A minibinder for the SH3 domain of ZO-3

The starting design is an 84-residue minibinder that lays a strand and two helices against its target, the SH3 domain of the dog tight junction protein ZO-3. All structures and outcomes here are computed from a structural model: plausible predictions, untested by measurement.

Target sequence: GDSFYIRTHFELEASPPSGLGFTRGDVFHVLDTLCPGPGPSGARGTHWLAVRMGRDLREQERGIIPNQSRAEQLA

Starting binder sequence: QLYPVAVGNYEIIFESPQQLLRILRRIVREDLFSAAARAFARRIFRKLRRMFPGVPESALEEVLRPTPKEEAEIKKAKAKKKKQ

Structure prediction before any mutation:
């Protein structure tokens, strides 16, 4: 399916082992919107699999970020 | 050419109206057509139509309406939750 890019408008601390931290204006390449959430239940519908993009458009670390619904809750 | 659209805390970057509609469909489908995901898609779609007035209103129905197969998946997911 289509991957896509987003820019974040809020900040979030990293949540090891898989949760990526970020600041306002960071860009992510969303690879998979079917990603299980963190924890033993692995609930779907809370997080996206994404790669942080650097200023030079190089891929950096990979992990999960909140999906659109969870991001609205966290703001 | 790339276009930004922002709703809430994320800004989606898209290449065409057709691509954005596919992205919204994917988001809605993967959240099992939840009220929150559908509302997000409606808000983005409203902005899309202002940017591209030629996009028909019926395109939103295609984003929001589950197919019979998808309705079965939703029902199975709800039944699994009740057993927990």
């Amino acid at each position: 399916g289509d991957s896509f890019y987003i820019r974040t408008h809020f900040e979030l601390e990293a949540s090891p082992p898989s949760g990526l931290g970020f600041t306002r204006g960071d860009v992510f390449h969303v690879l998979d919107t079917l990603c299980p959430g963190p924890g033993p239940s692995g609930a779907r519908g809370t997080h996206w699999l994404a790669v942080r993009m650097g200023r030079d458009l190089r891929e950096q670390e990979r992990g999960i970020i909140p999906n659109q619904s969870r991001a609205e809750q966290l703001a | 050419q790339l276009y930004p659209v922002a709703v809430g805390n994320y800004e989606i970057i898209f290449e065409s109206p057709q691509q954005l509609l596919r992205i919204l469909r994917r988001i809605v489908r993967e959240d099992l057509f939840s009220a929150a995901a559908r509302a997000f898609a409606r808000r983005i779609f409203r902005k899309l139509r202002r940017m591209f007035p030629g996009v028909p209103e019926s395109a939103l129905e295609e984003v929001l309406r589950p197919t019979p197969k998808e309705e079965a998946e939703i029902k199975k997911a709800k039944a699994k939750k009740k057993k927990q």

The binder's second strand and the loop before it pair with the target backbone, binder Asn9, Glu11 and Ile13 hydrogen bonding to target His9, Arg7 and Tyr5, respectively. Binder Tyr10 nestles among target residues including Ile6, Phe10, Trp48 and Pro66. From the binder's first helix, Ile23 and Ile27 cover target Phe4 and Trp48, while Arg22, Arg26 and Glu30 make polar contacts around target Asp2 and Thr33. The second helix sets Phe40 against target Gln68 and Arg43 against target Glu72.

(1) The variant with E11W and I13E ranks far worse than the starting design. Binder Glu11 had lain against target Arg7 and hydrogen bonded to His9, while binder Ile13 had covered target Tyr5. No reliable placement of the binder emerges. Losing a charge beside arginine and adding one beside an aromatic ring could each unsettle the paired strand.

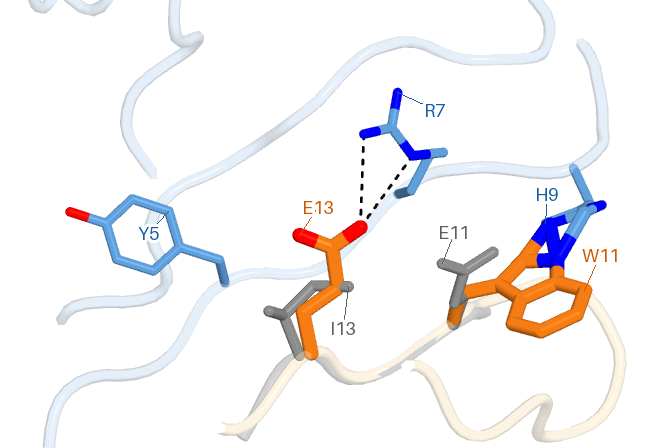
E11W and I13E near target Tyr5, Arg7 and His9, with old side chains in gray, new ones in orange and target residues in blue. Only one of the repeated predictions is pictured each time, with dashes for its possible hydrogen bonds; the text counts only contacts that most of the models share.

(2) With G8H and R22K, the design ranks worse. Binder His8 gains a hydrogen bond involving the backbone with target His9, which the loop glycine had only grazed. In the first helix, Lys22 keeps the positive charge of Arg22 but not its salt bridge to target Asp2. That loss may matter, as may the loop's reduced freedom without glycine.

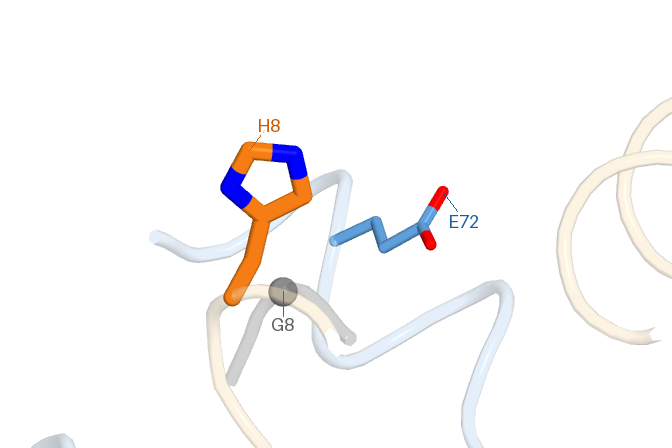
G8H, shown with target Glu72.

(3) D31Q together with R43Y ranks worse. Binder position 31, in the first helix, stays at the fringe of target Gly45, with glutamine also brushing Asn67. Binder Tyr43 gives up the arginine's salt bridge to target Glu72, which hydrogen bonds to binder Asn9 instead, and binder Glu30 no longer rests against target Thr33. The cost cannot be assigned to either edit alone.

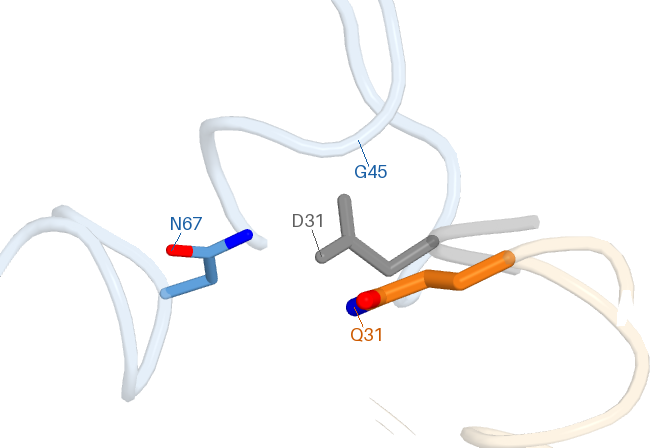
D31Q beside target Gly45 and Asn67.

(4) E11Q, made alone, ranks worse. The binder strand retains its backbone hydrogen bond to target Arg7, but glutamine loses the packing against that arginine and the hydrogen bond to target His9. Because glutamine is nearly the same shape as glutamate, the result suggests that this site favors the negatively charged carboxylate itself.

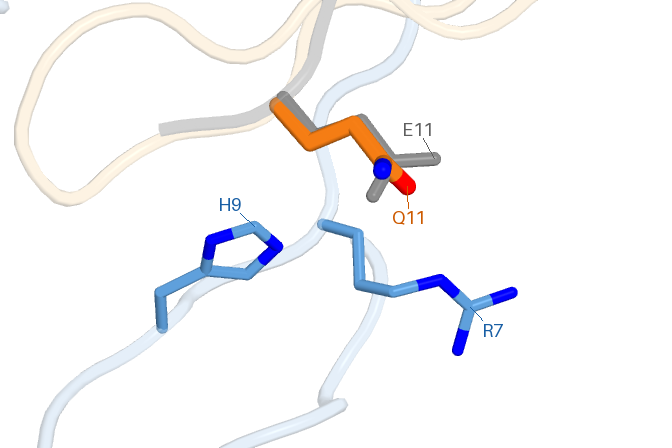
E11Q with target Arg7 and His9.

(5) The pair A6V and N9G ranks better and replaces the starting design as the running best. Val6, on the binder's first strand, leans on target His9, which alanine scarcely reached. Binder Gly9 keeps the backbone pairing with that histidine while shedding the asparagine's contacts with target Phe10 and Ala71. The gain may come from valine's added surface, from a loop that turns more easily with glycine, or from both.

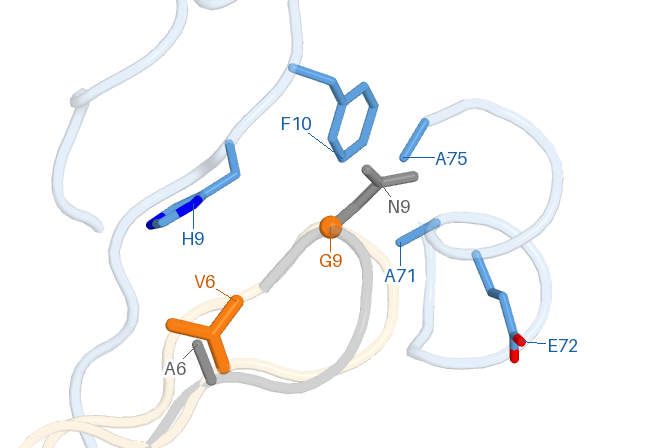
N9G and A6V with target His9, Phe10, Ala71, Glu72 and Ala75.

(6) Adding Y10K and I13L gives a variant that ranks far worse than the running best, and its position on the target becomes uncertain. Binder Tyr10 had filled a largely nonpolar pocket and hydrogen bonded to the backbone of target Pro66. A flexible, charged lysine seems a poor substitute for that ring. Leucine opposite target Tyr5 is chemically the milder edit, though its share is unknown.

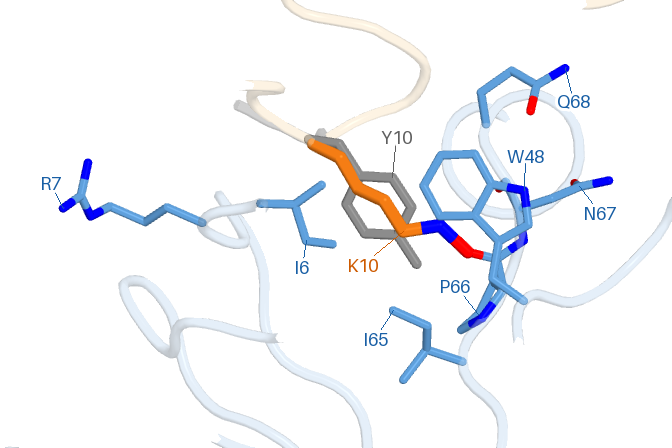
Y10K among target Ile6, Arg7, Trp48, Ile65, Pro66, Asn67 and Gln68.

(7) E30D with I44A ranks far worse. The binder shifts, and Asp30 lacks the glutamate's contacts with target Thr33 and Leu34. Binder Val7 and Ile13 gain packing, but Arg26 loses its bonds to target Asp32 and Thr33, and binder Ile27 leaves target Trp48. Position 44, in the second helix, has no lasting target contact in either form. Trimming it may disturb the binder's own packing, so the shift need not come from the aspartate.

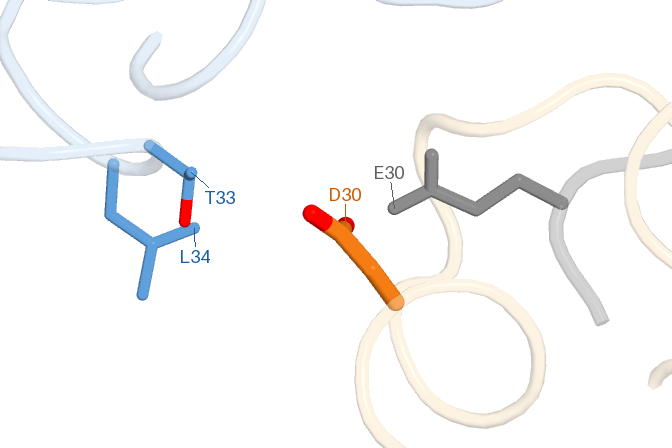
E30D near target Thr33 and Leu34, with the old binder superimposed on the new pose.

(8) Combining G8F and I27Q also ranks far worse. In the binder loop, Phe8 trades the glycine's backbone pairing with target Glu72 for packing on Glu72 and Ala75 and a hydrogen bond to Gln68. Binder Gln27 only skims target Trp48 and Gln68, where isoleucine sat snugly, and binder Arg26 loses its salt bridge to target Asp32. New contacts from binder Gln19 and Phe40 apparently cannot make up for an altered loop and poorer cover of the tryptophan.

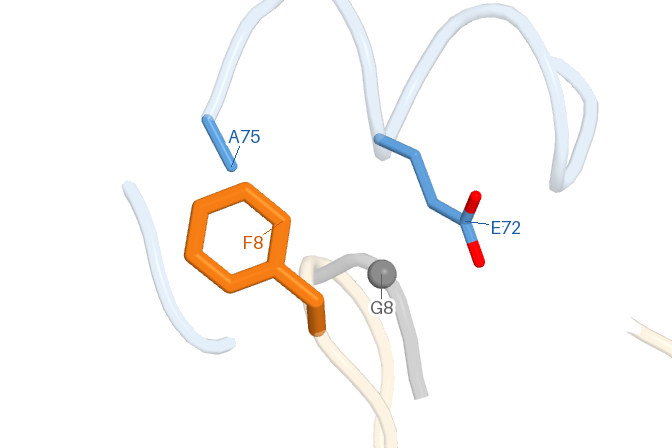
G8F next to target Glu72 and Ala75.

(9) The single edit P4S ranks better and is carried forward. Neither residue at this first-strand position engages the target steadily. Elsewhere, binder Ile13 gains packing on target Ile6, and binder Glu30 bonds to the backbone of target Thr33 as binder Arg26 lets go of that threonine. Serine restores a backbone NH that proline lacks and may make a more regular strand, but the contacts give no direct explanation.

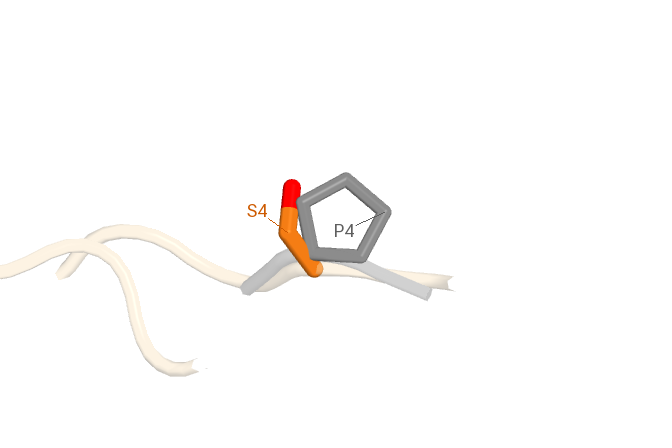
P4S, with no target residue near enough to be drawn.

(10) R43D leaves the ranking about unchanged, and the running best keeps its arginine. The salt bridge from the binder's second helix to target Glu72 disappears, and aspartate finds no stable partner on the target. Since even charge reversal is tolerated, this bridge probably contributes little, as is common for ion pairs exposed to water.

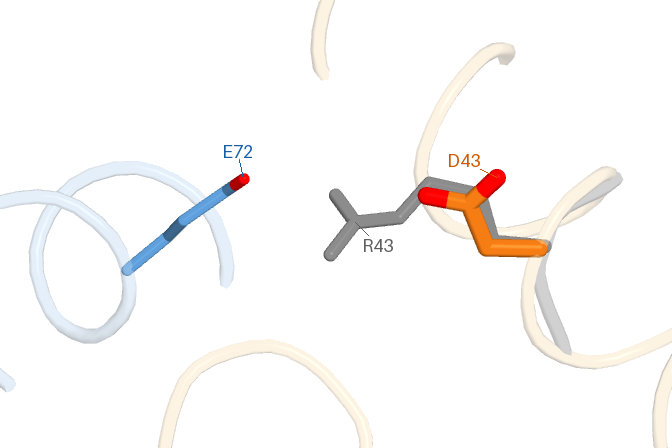
R43D and target Glu72.

(11) With E11F alone, the variant ranks far worse. Phenylalanine preserves the backbone pairing and still lies against target Arg7 and His9, but cannot supply the salt bridge to the former or the hydrogen bond to the latter. Binder Val6 also parts from target His9, and binder Gly8 from target Glu72. As with E11Q, occupying the space seems insufficient without the carboxylate.

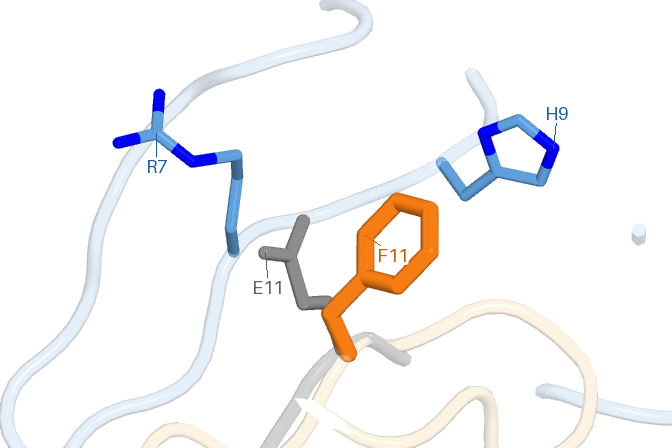
E11F alongside target Arg7 and His9.

(12) R22H plus A37R ranks worse. Binder His22, shorter than arginine and mostly neutral, drops the salt bridge to target Asp2. From the second helix, Arg37 reaches the backbone of target Gly45, while binder Gly8 loses its backbone bond to target Glu72. The result echoes R22K and hints that arginine suits position 22, although neither variant isolates it.

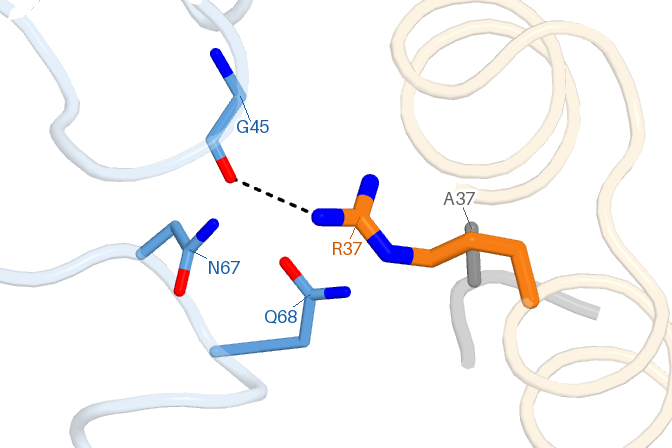
A37R with target Gly45, Asn67 and Gln68.

(13) E30K and R43H together rank about level with the running best and are not kept. Binder Glu30 had hydrogen bonded to target Thr33 while sitting near the like charge of Asp32. Lysine exchanges those bonds for a salt bridge to target Asp32 and packing on Leu34. Meanwhile binder His43 loses target Glu72, and binder Arg26 releases the backbone of target Leu31. Gains and losses may simply cancel.

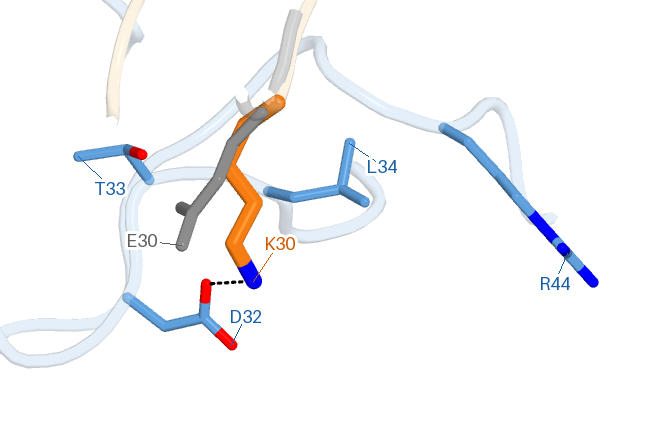
E30K near target Asp32, Thr33, Leu34 and Arg44.

(14) E30D, now paired with A35P, ranks better, and both edits enter the running best. Binder Asp30 remains near target Asp32 and bonded to Thr33, but now fits against Thr33 and Leu34, with its backbone partner changing from Thr33 to Leu34. Binder Asp31 gains a hydrogen bond to target Gln68. Pro35 makes no persistent target contact and may stiffen the start of the second helix. The contrast with variant 7 suggests that the aspartate's fit depends on the rest of the binder.

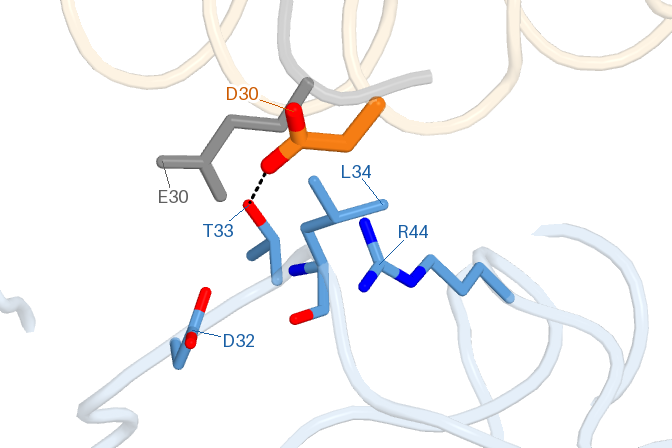
E30D near target Asp32, Thr33, Leu34 and Arg44.

(15) The variant carrying R26Q and D30L, both in the first helix, ranks far worse. Binder Gln26 touches target Gly1 and still bonds to the backbone of Asp2, but loses the arginine's salt bridge to that aspartate. Binder Leu30 covers target Thr33 and Leu34 without hydrogen bonding to them. Binder Tyr10 and Asp31 also lose contacts with target Gln68. This edge of the target appears to need polar partners as well as a close fit.

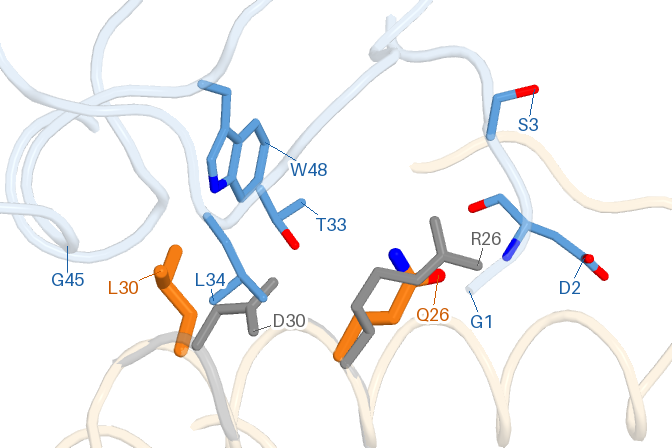
D30L and R26Q with target Gly1, Asp2, Ser3, Thr33, Leu34, Gly45 and Trp48.

(16) I12P with R26D ranks far worse, and no dependable arrangement of the complex is predicted. Binder Ile12 had only light contact with the target, but it lies within the paired strand, where proline would remove an NH and distort the backbone. Binder Asp26 would bring a negative charge toward target Asp2, the arginine's former partner. Either effect could account for the result.

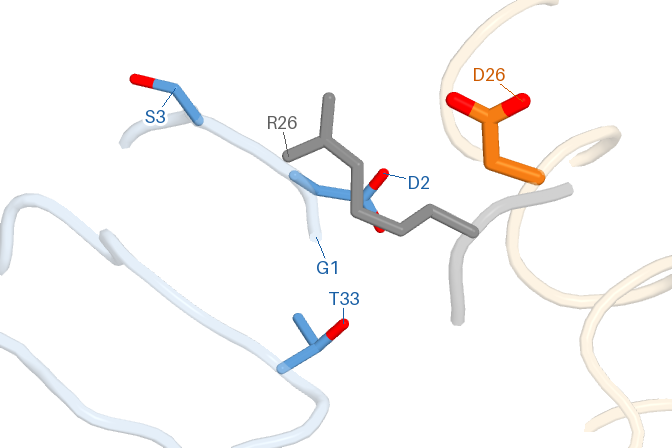
R26D with target Gly1, Asp2, Ser3 and Thr33.

The best design overall is variant 14, which carries P4S, A6V, N9G, E30D and A35P. It ranks far better than the starting design, and its interface is predicted with confidence.

Final binder sequence: QLYSVVVGGYEIIFESPQQLLRILRRIVRDDLFSPAARAFARRIFRKLRRMFPGVPESALEEVLRPTPKEEAEIKKAKAKKKKQ

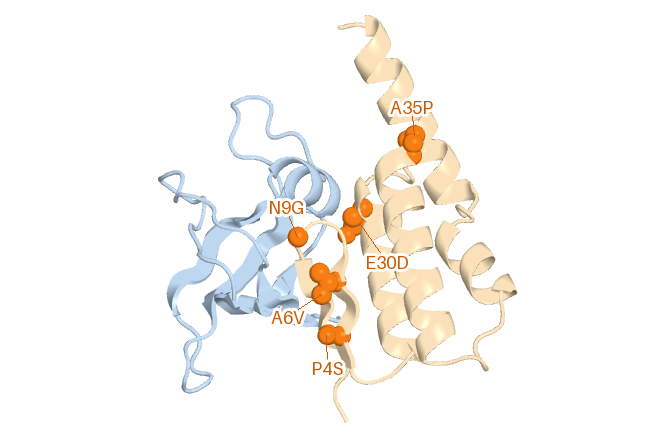
The whole final complex, with the target in pale blue, the binder in pale orange and side chains that differ from the start as orange spheres.

The predictions favor a binder that pairs an unbroken strand with the target's backbone from Tyr5 to His9. On that strand, binder Tyr10 supplies an aromatic ring for the pocket around target Trp48 and Pro66, and binder Ile13 a nonpolar surface for target Tyr5 and Ile6. The clearest preference, supported by single edits, is for glutamate at binder position 11, facing target Arg7 and His9. Nearby, the favored binder has Ser4, Val6 and glycines at positions 8 and 9.

Along the binder's first helix, the predictions favor nonpolar Ile23 and Ile27 over target Phe4 and Trp48, arginines at 22 and 26 toward target Asp2, and a polar residue at 30 beside target Thr33 and Leu34. These preferences rest on modelled contacts and paired edits, so they are less certain. Binder position 43 appears permissive despite its salt bridge. The edits to avoid are those that remove the charge at 11, put charged or polar groups on the nonpolar patches, place proline in the paired strand or strip the arginines from the first helix. Enlarging binder Gly8 or shrinking Ile44 also calls for caution.